Q: What surface does this nanobody cover on its target, a DUF934 domain-containing protein from Paracoccaceae?

A: It covers two helical stretches and their neighbouring loops, where aromatic and aliphatic side chains lie beside acidic ones.

Q: Here is the target: MTQLITRDGFVAETWPATGHIFDFDAYWLGHDLPEEEPLGVRLDVAQDAADIVPWFERLSLVVIPFASSADGRGFSLARQLRQLGYKGRIRAEGHVLVDQFRAALRVGIDEVEISDDQAARNPEEQWLAVSLSQSYQQRLFAAE

And here is the starting binder: EVQLVESGGGLVQAGGSLRLSCVASGINFPNAALAWYRQPPGNERDWVATILVVHPKYADSVKGRFTVSRDNAKNTLYLQMNSLEPEDTATYYCWDNVRQIWGQGTLVTVSS

Predicted starting complex, target first:
Amino acid sequence: MTQLITRDGFVAETWPATGHIFDFDAYWLGHDLPEEEPLGVRLDVAQDAADIVPWFERLSLVVIPFASSADGRGFSLARQLRQLGYKGRIRAEGHVLVDQFRAALRVGIDEVEISDDQAARNPEEQWLAVSLSQSYQQRLFAAE
Amino acid sequence: EVQLVESGGGLVQAGGSLRLSCVASGINFPNAALAWYRQPPGNERDWVATILVVHPKYADSVKGRFTVSRDNAKNTLYLQMNSLEPEDTATYYCWDNVRQIWGQGTLVTVSS
Repeated sequence: MTQLITRDGFVAETWPATGHIFDFDAYWLGHDLPEEEPLGVRLDVAQDAADIVPWFERLSLVVIPFASSADGRGFSLARQLRQLGYKGRIRAEGHVLVDQFRAALRVGIDEVEISDDQAARNPEEQWLAVSLSQSYQQRLFAAE
Repeated sequence: EVQLVESGGGLVQAGGSLRLSCVASGINFPNAALAWYRQPPGNERDWVATILVVHPKYADSVKGRFTVSRDNAKNTLYLQMNSLEPEDTATYYCWDNVRQIWGQGTLVTVSS
């Protein structure tokens, strides 16, 4: 089982059971894709982001696997997708450390998916503490 | 309106070469994902090649013999077919993967 984390903390999965998440290299070439929303793709970290541009308006979710927290290519891929104009959800899947969460949000990753074991070791409060901006907290206090 | 119009088909002898064209209109051509499919007589359509924004991809059966390319200034997708074999005989179709729109097809006949 896994846990999703956003800037709002631990959240439930909203991707429908009928939704499709396809590996780009295995299924998107030479196959008809479903017309129905939502449509998702899993990218290799070495993927050239420009090759995904044709599908930007059809995609609801891009999943970027992080096999190692030391490999920054997933962050670069997310930044490139945003720079090219992708507006949908980006999910980092796998080995993302709590200390990397703010950087992930800054490059345009919306959510991180971690194992239940990591969620037990790094509870929601740790992710929230790293992700919350001082500007948000300052605005709440300033409204007093 | 989106339209794909293939041309360049014809009769060619085995071992010969032929270049197909697909002129696209009504799409943002430089950012399109476009493909070639072929339908042999009496058979289903088979994927041949896809050109992405940066990279082409090929079916194993045509690797090394066929080359897909694009000319963004002319809104045209090309398929260069070399070392043609009678098994390459088919109607060749241009396909917009994202919009799922077919062209009308161009017939290639490879004689032995």

How should I read the comparisons?

A: Every structure and binding effect is computed rather than measured. Each mutant is compared with the parent, the best design so far. Numbering runs sequentially along each chain, not by an antibody scheme.

Q: What does N97L do in the binder's CDR3?

A: It strengthens the modelled interaction, and this mutant becomes the parent. Asn97 rests against target Trp55. Leucine keeps that contact and adds packing and a backbone hydrogen bond with target Tyr27, probably because a nonpolar side chain suits these rings. Elsewhere, the binder gains contacts with target Trp28 and loses some with target Leu29, Gly30 and Val53.

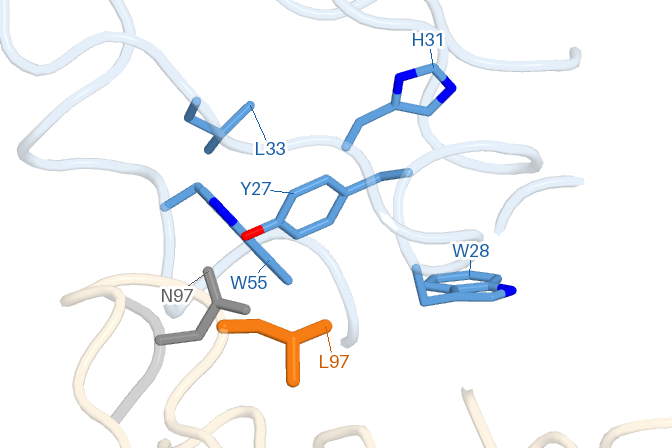
N97L is shown with the old side chain gray, the new one orange, and target residues including Tyr27 and Trp55 blue. Only one of the repeated predictions is pictured each time, with dashes for its possible hydrogen bonds; the text follows the consensus of the predictions, so the two can differ.

Q: What about V53I in CDR2?

A: Predicted binding is about level, so the parent stays. Both side chains meet target Pro54, and the backbone hydrogen bond to target Asp51 persists. Isoleucine also touches target Ala50 and Asp51, without evident benefit.

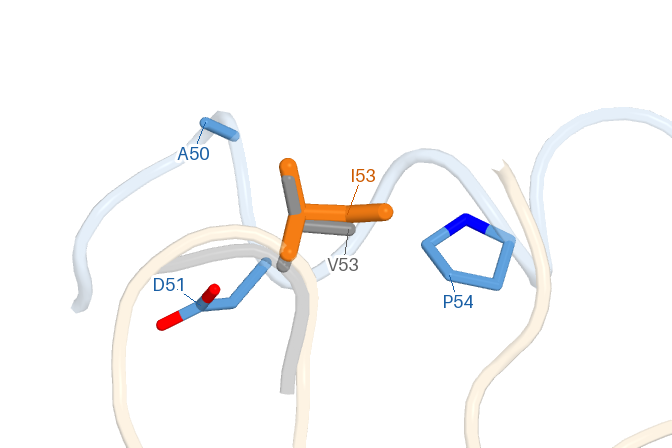
V53I is shown beside target Ala50, Asp51 and Pro54.

Q: And K57R in CDR2 with V98I in CDR3?

A: The modelled interaction gets weaker. Arg57 stays against target Trp28 and adds a salt bridge to target Asp25. Ile98 retains target Pro54 and Trp55 and adds a backbone hydrogen bond to target Arg58. These gains don't explain the decline, and neither mutation can be singled out.

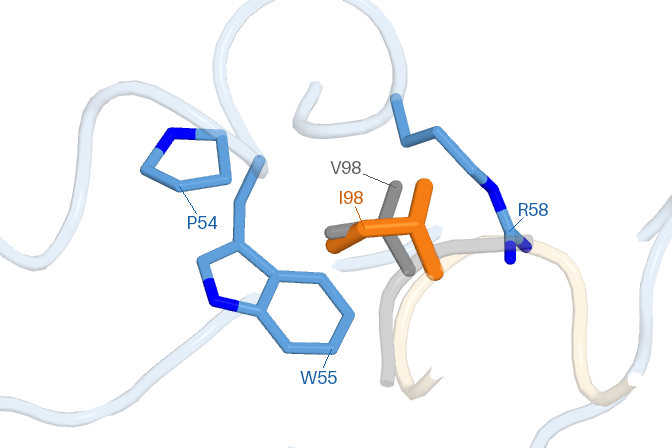
V98I appears with target Pro54, Trp55 and Arg58.

Q: How do V98L and Q100H fare together in CDR3?

A: They weaken predicted binding. Leu98 keeps valine's partners, while His100 lies against target Leu33 and Glu35 but lacks glutamine's hydrogen bond to the Leu33 backbone. Hydrogen bonds from binder Tyr37 and Leu97 also disappear. Those losses may matter, though either mutation could be responsible.

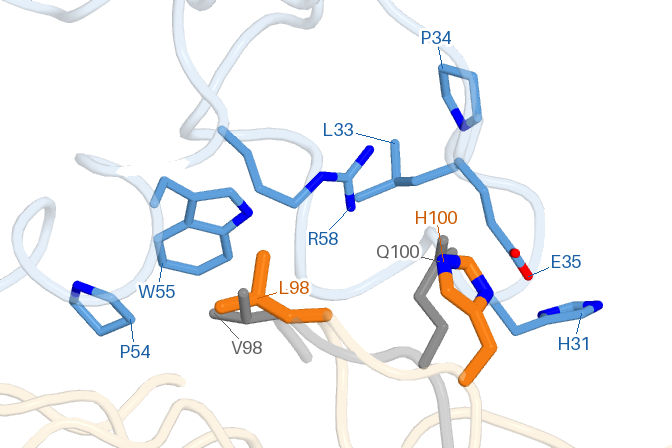
V98L and Q100H are drawn with target Leu33, Glu35, Pro54 and Trp55.

Q: What happens with V54I in CDR2?

A: Modelled strength hardly changes. Like valine, isoleucine touches target Asp51 and makes a backbone hydrogen bond to it. It also reaches target Ala50, but the mutation is not carried forward.

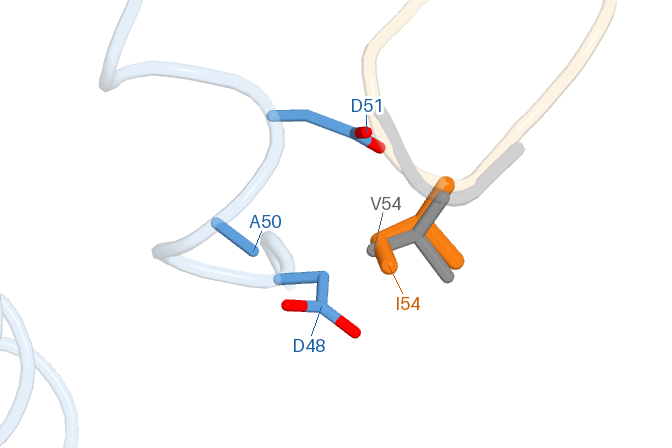
V54I is shown near target Asp48, Ala50 and Asp51.

Q: And V53T with H55F, in the same loop?

A: This mutant's modelled interaction is weaker. In the parent, Val53 meets target Pro54, His55 meets target Asp48, and both hydrogen-bond to target Asp51. Thr53 only grazes the target, Phe55 has no stable contact, and binder Val54 loses its bond to Asp51 too. The pair seems to loosen the loop's hold on that aspartate.

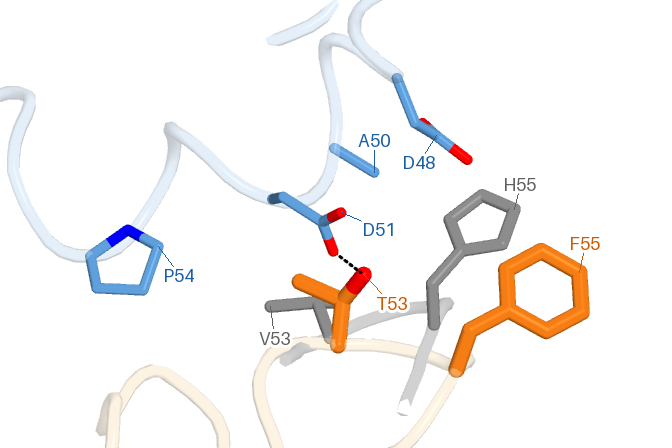
V53T and H55F appear with target Asp48, Ala50, Asp51 and Pro54.

Q: What does V98H do?

A: It makes the modelled interaction much weaker. Valine lies against target Pro54 and Trp55, whereas histidine meets target Trp55 and Arg58 and leaves the proline. A larger, polar ring probably fits this nonpolar spot poorly.

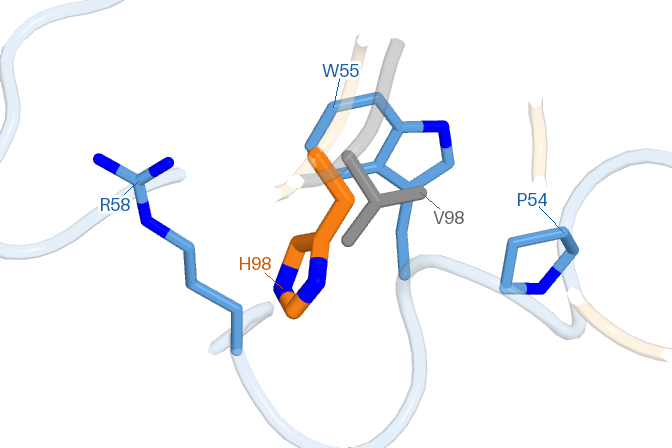
V98H is drawn beside target Pro54, Trp55 and Arg58.

Q: How about H55L?

A: Predicted binding weakens. His55 touches target Asp48 and hydrogen-bonds to target Asp51 through both backbone and side chain, while leucine merely brushes Asp51. Like phenylalanine, it has no side-chain donor, which suggests this acidic patch needs a polar partner.

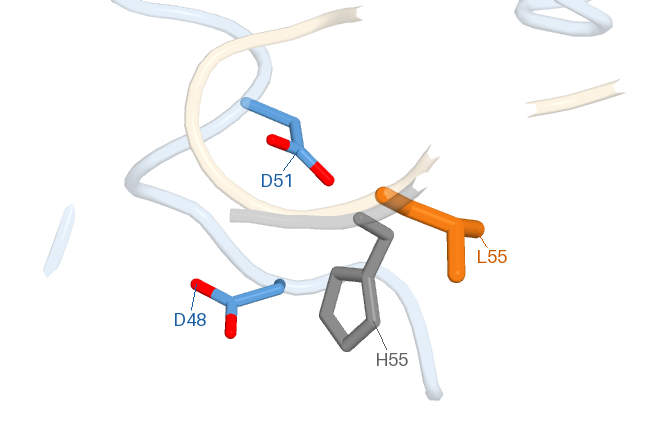
H55L is shown with target Asp48 and Asp51.

Q: What follows from A33Y in CDR1?

A: A far weaker modelled interaction. Alanine's methyl group sits against target Pro54 and Trp55, and with tyrosine no reliable binding arrangement emerges. Crowding is plausible, but there are no dependable contacts to confirm it.

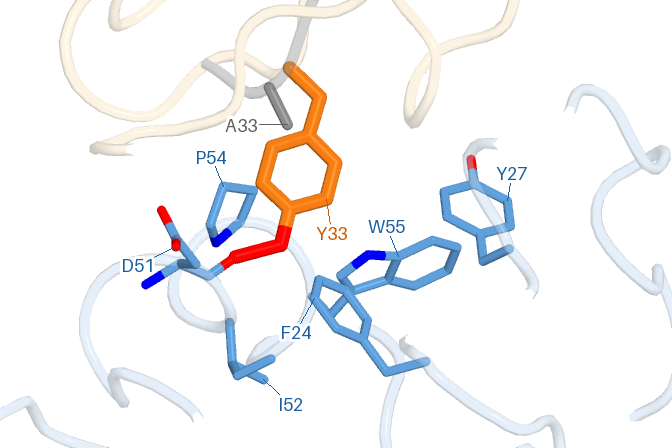
A33Y appears with target residues including Phe24, Pro54 and Trp55.

Q: And A33M?

A: Here too the modelled interaction gets much weaker. Methionine still touches target Pro54 and Trp55, but binder Leu52 loses Trp55, and binder His55 loses target Asp48 and its backbone bond to target Asp51. The longer side chain may push CDR2 out of place.

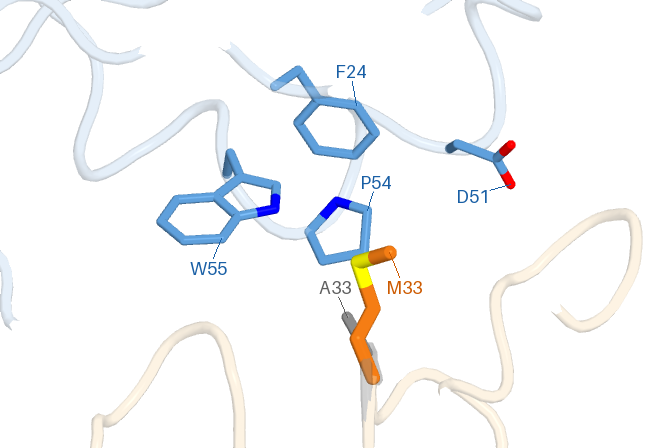
A33M is drawn with target Phe24, Asp51, Pro54 and Trp55.

Q: What about V53I together with P56T in CDR2?

A: The modelled interaction gets stronger, and both mutations join N97L in the parent. Ile53 again adds packing against target Ala50 and Asp51. Pro56 has no lasting contact, and Thr56 only skims target Trp28. Binder Val54 gains target Asp48, while binder Tyr37 moves its hydrogen bond from the backbone of target Trp28 to that of Gly30. Since V53I alone is neutral, replacing proline may let the loop settle differently, perhaps with help from isoleucine.

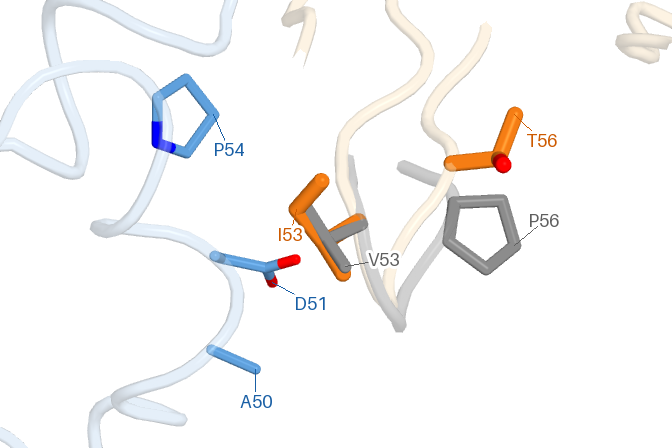
V53I and P56T are shown with target Ala50, Asp51 and Pro54.

Q: How does A33Y behave in this parent?

A: Predicted binding is again far weaker. Alanine's fit against target Pro54 and Trp55 gives way to an uncertain pose, so the altered CDR2 apparently makes no room for tyrosine.

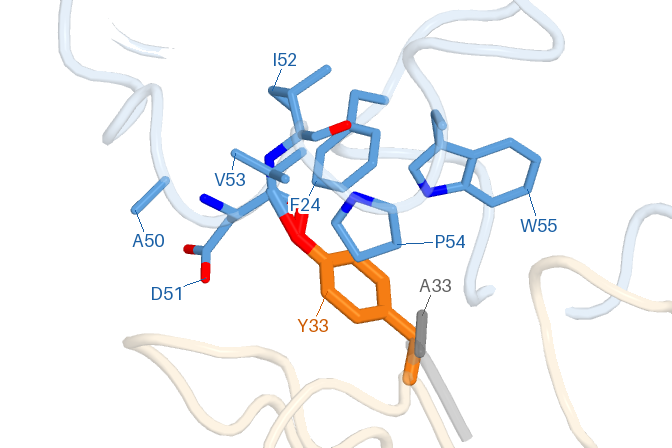
A33Y appears among target residues including Asp51, Pro54 and Trp55.

Q: And L52A with V54I, both in CDR2?

A: Together they weaken the modelled interaction. Leu52 touches target Phe24, Trp28, Asp51 and Trp55, but alanine loses Phe24 and Trp55. Ile54 adds target Ala50. Because V54I is neutral in the earlier parent, the lost aromatic packing is the likelier cause.

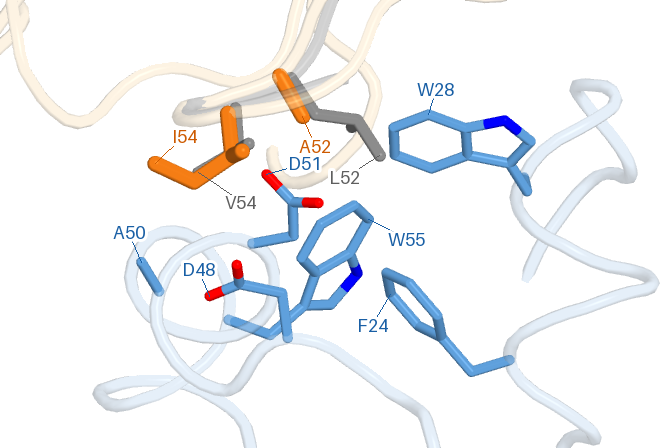
L52A and V54I are drawn with target Phe24, Trp28, Asp51 and Trp55.

Q: What do A33V and L97D do?

A: The modelled interaction becomes much weaker. Val33 keeps target Pro54 but loses Trp55. Asp97 gives up leucine's packing against target Tyr27, Trp28 and Trp55, along with the backbone bond to Tyr27. Burying a charge among rings is generally costly, though extra bulk at binder position 33 could also contribute.

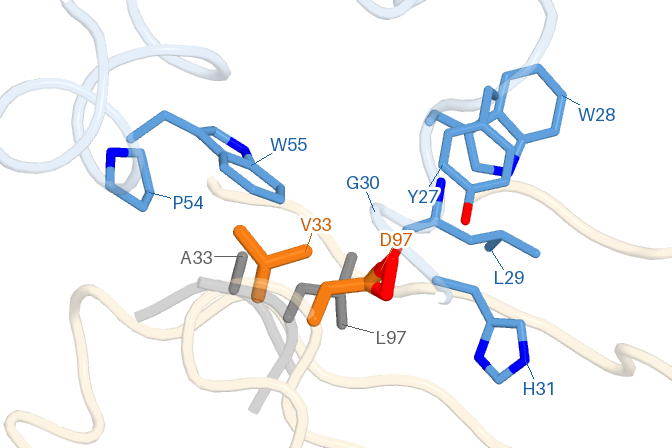
A33V and L97D appear with target Tyr27, Trp28, Pro54 and Trp55.

Q: How does V54F compare?

A: Its predicted binding is weaker. Phenylalanine retains target Asp48 and the backbone bond to target Asp51, but trades packing against Asp51 for target Ala50. Binder Ile53 loses packing against both Ala50 and Asp51 and meets target Val53 instead, suggesting that the ring displaces its neighbour.

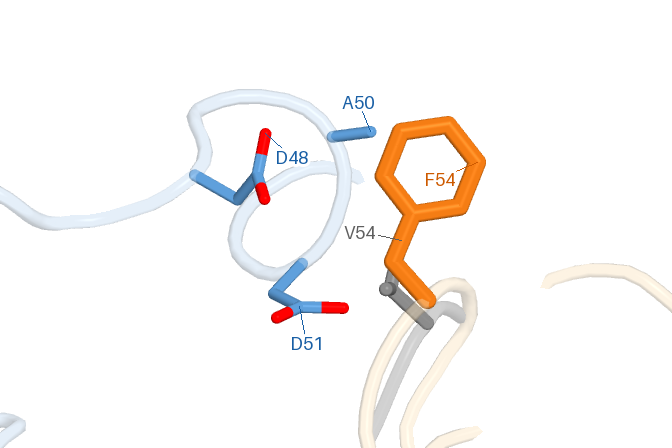
V54F is shown beside target Asp48, Ala50 and Asp51.

Q: What about N31L in CDR1?

A: Modelled strength stays about the same, so the parent is kept. Either side chain touches only target Val53, and making that contact more hydrophobic brings no apparent advantage.

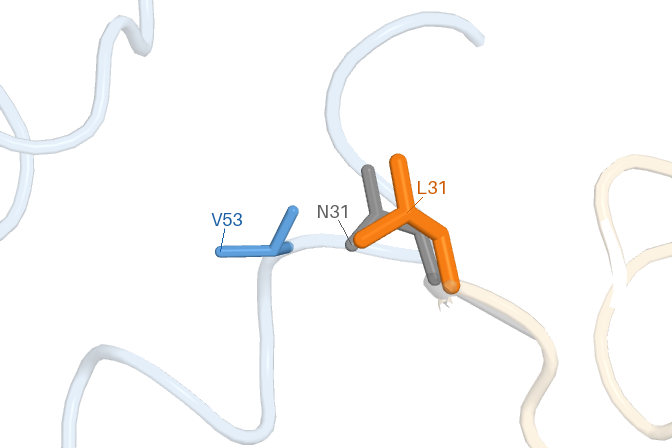
N31L is drawn next to target Val53.

Q: And N31V with L97F?

A: The modelled interaction is essentially unchanged, and neither is adopted. Val31 leaves target Val53 and just grazes target Pro54. Phe97 meets the same three aromatic residues as leucine but loses the backbone bond to target Tyr27. Binder Tyr37 and Val98 also lose hydrogen bonds, perhaps offset by new packing such as binder Trp47 against target Trp28.

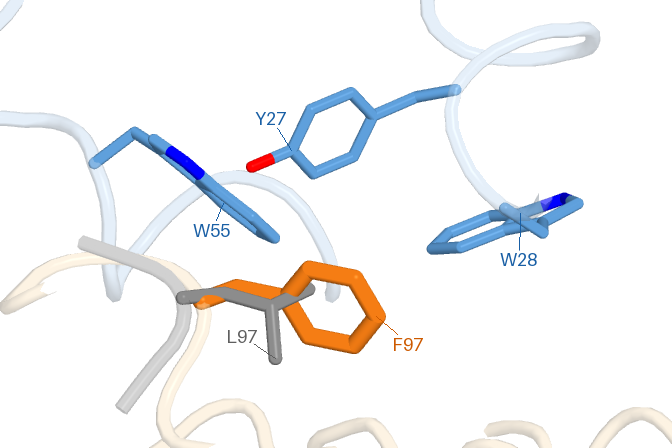
L97F appears with target Tyr27, Trp28 and Trp55.

Q: What does V98P do?

A: It leaves predicted binding about level, and valine stays. Proline no longer packs against target Arg58, but keeps the backbone bond to it and still covers target Pro54 and Trp55. Being compact and nonpolar, it seems to do much the same job.

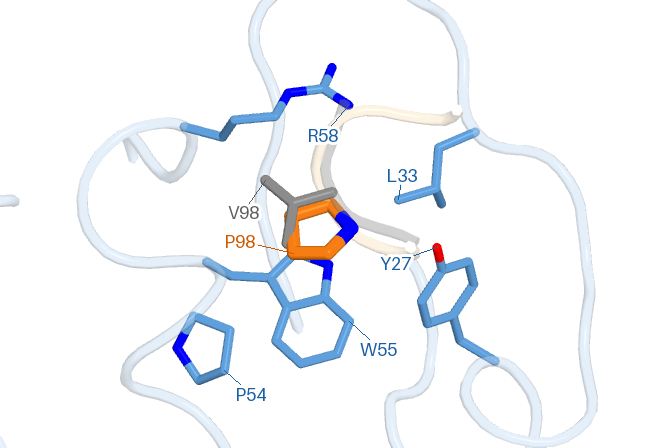
V98P is shown with target residues including Pro54, Trp55 and Arg58.

Q: Which design comes out best overall?

A: The mutant carrying N97L, V53I and P56T, whose modelled interaction is far stronger than the starting binder's and whose interface is confidently predicted. Its sequence is: EVQLVESGGGLVQAGGSLRLSCVASGINFPNAALAWYRQPPGNERDWVATILIVHTKYADSVKGRFTVSRDNAKNTLYLQMNSLEPEDTATYYCWDLVRQIWGQGTLVTVSS

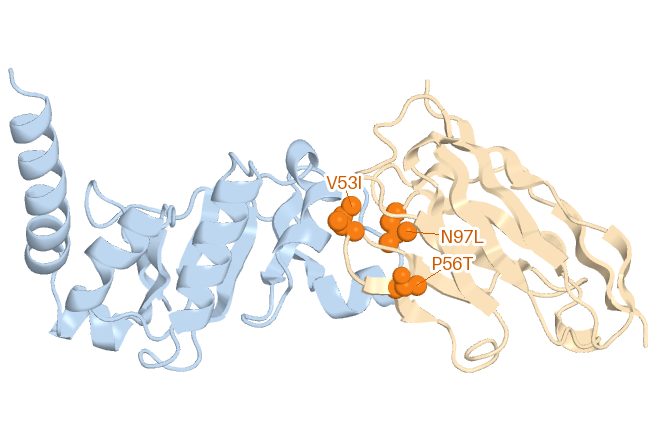
The whole complex shows the target in pale blue and the binder in pale orange, with Ile53, Thr56 and Leu97 as orange spheres.

Q: So what does this target want from a binder?

A: The predictions favor nonpolar side chains against its rings. Binder Leu97 covers target Tyr27, Trp28 and Trp55, with phenylalanine tolerated in the one pairing tried, and binder Leu52 reaches target Phe24 and Trp55. Against target Pro54 and Trp55, they favor compact residues: alanine at binder position 33, and valine or proline at 98.

Around target Asp51, they favor backbone hydrogen bonds from binder residues 53 to 55, with valine or isoleucine at 54, a hydrogen-bonding histidine at 55, and Ile53 paired with Thr56.

In the binder, they argue against bulk at 33, phenylalanine at 54, leucine at 55 and histidine at 98. Less certainly, since the evidence comes from paired mutations, they also disfavor shrinking Leu52 or putting a negative charge at 97.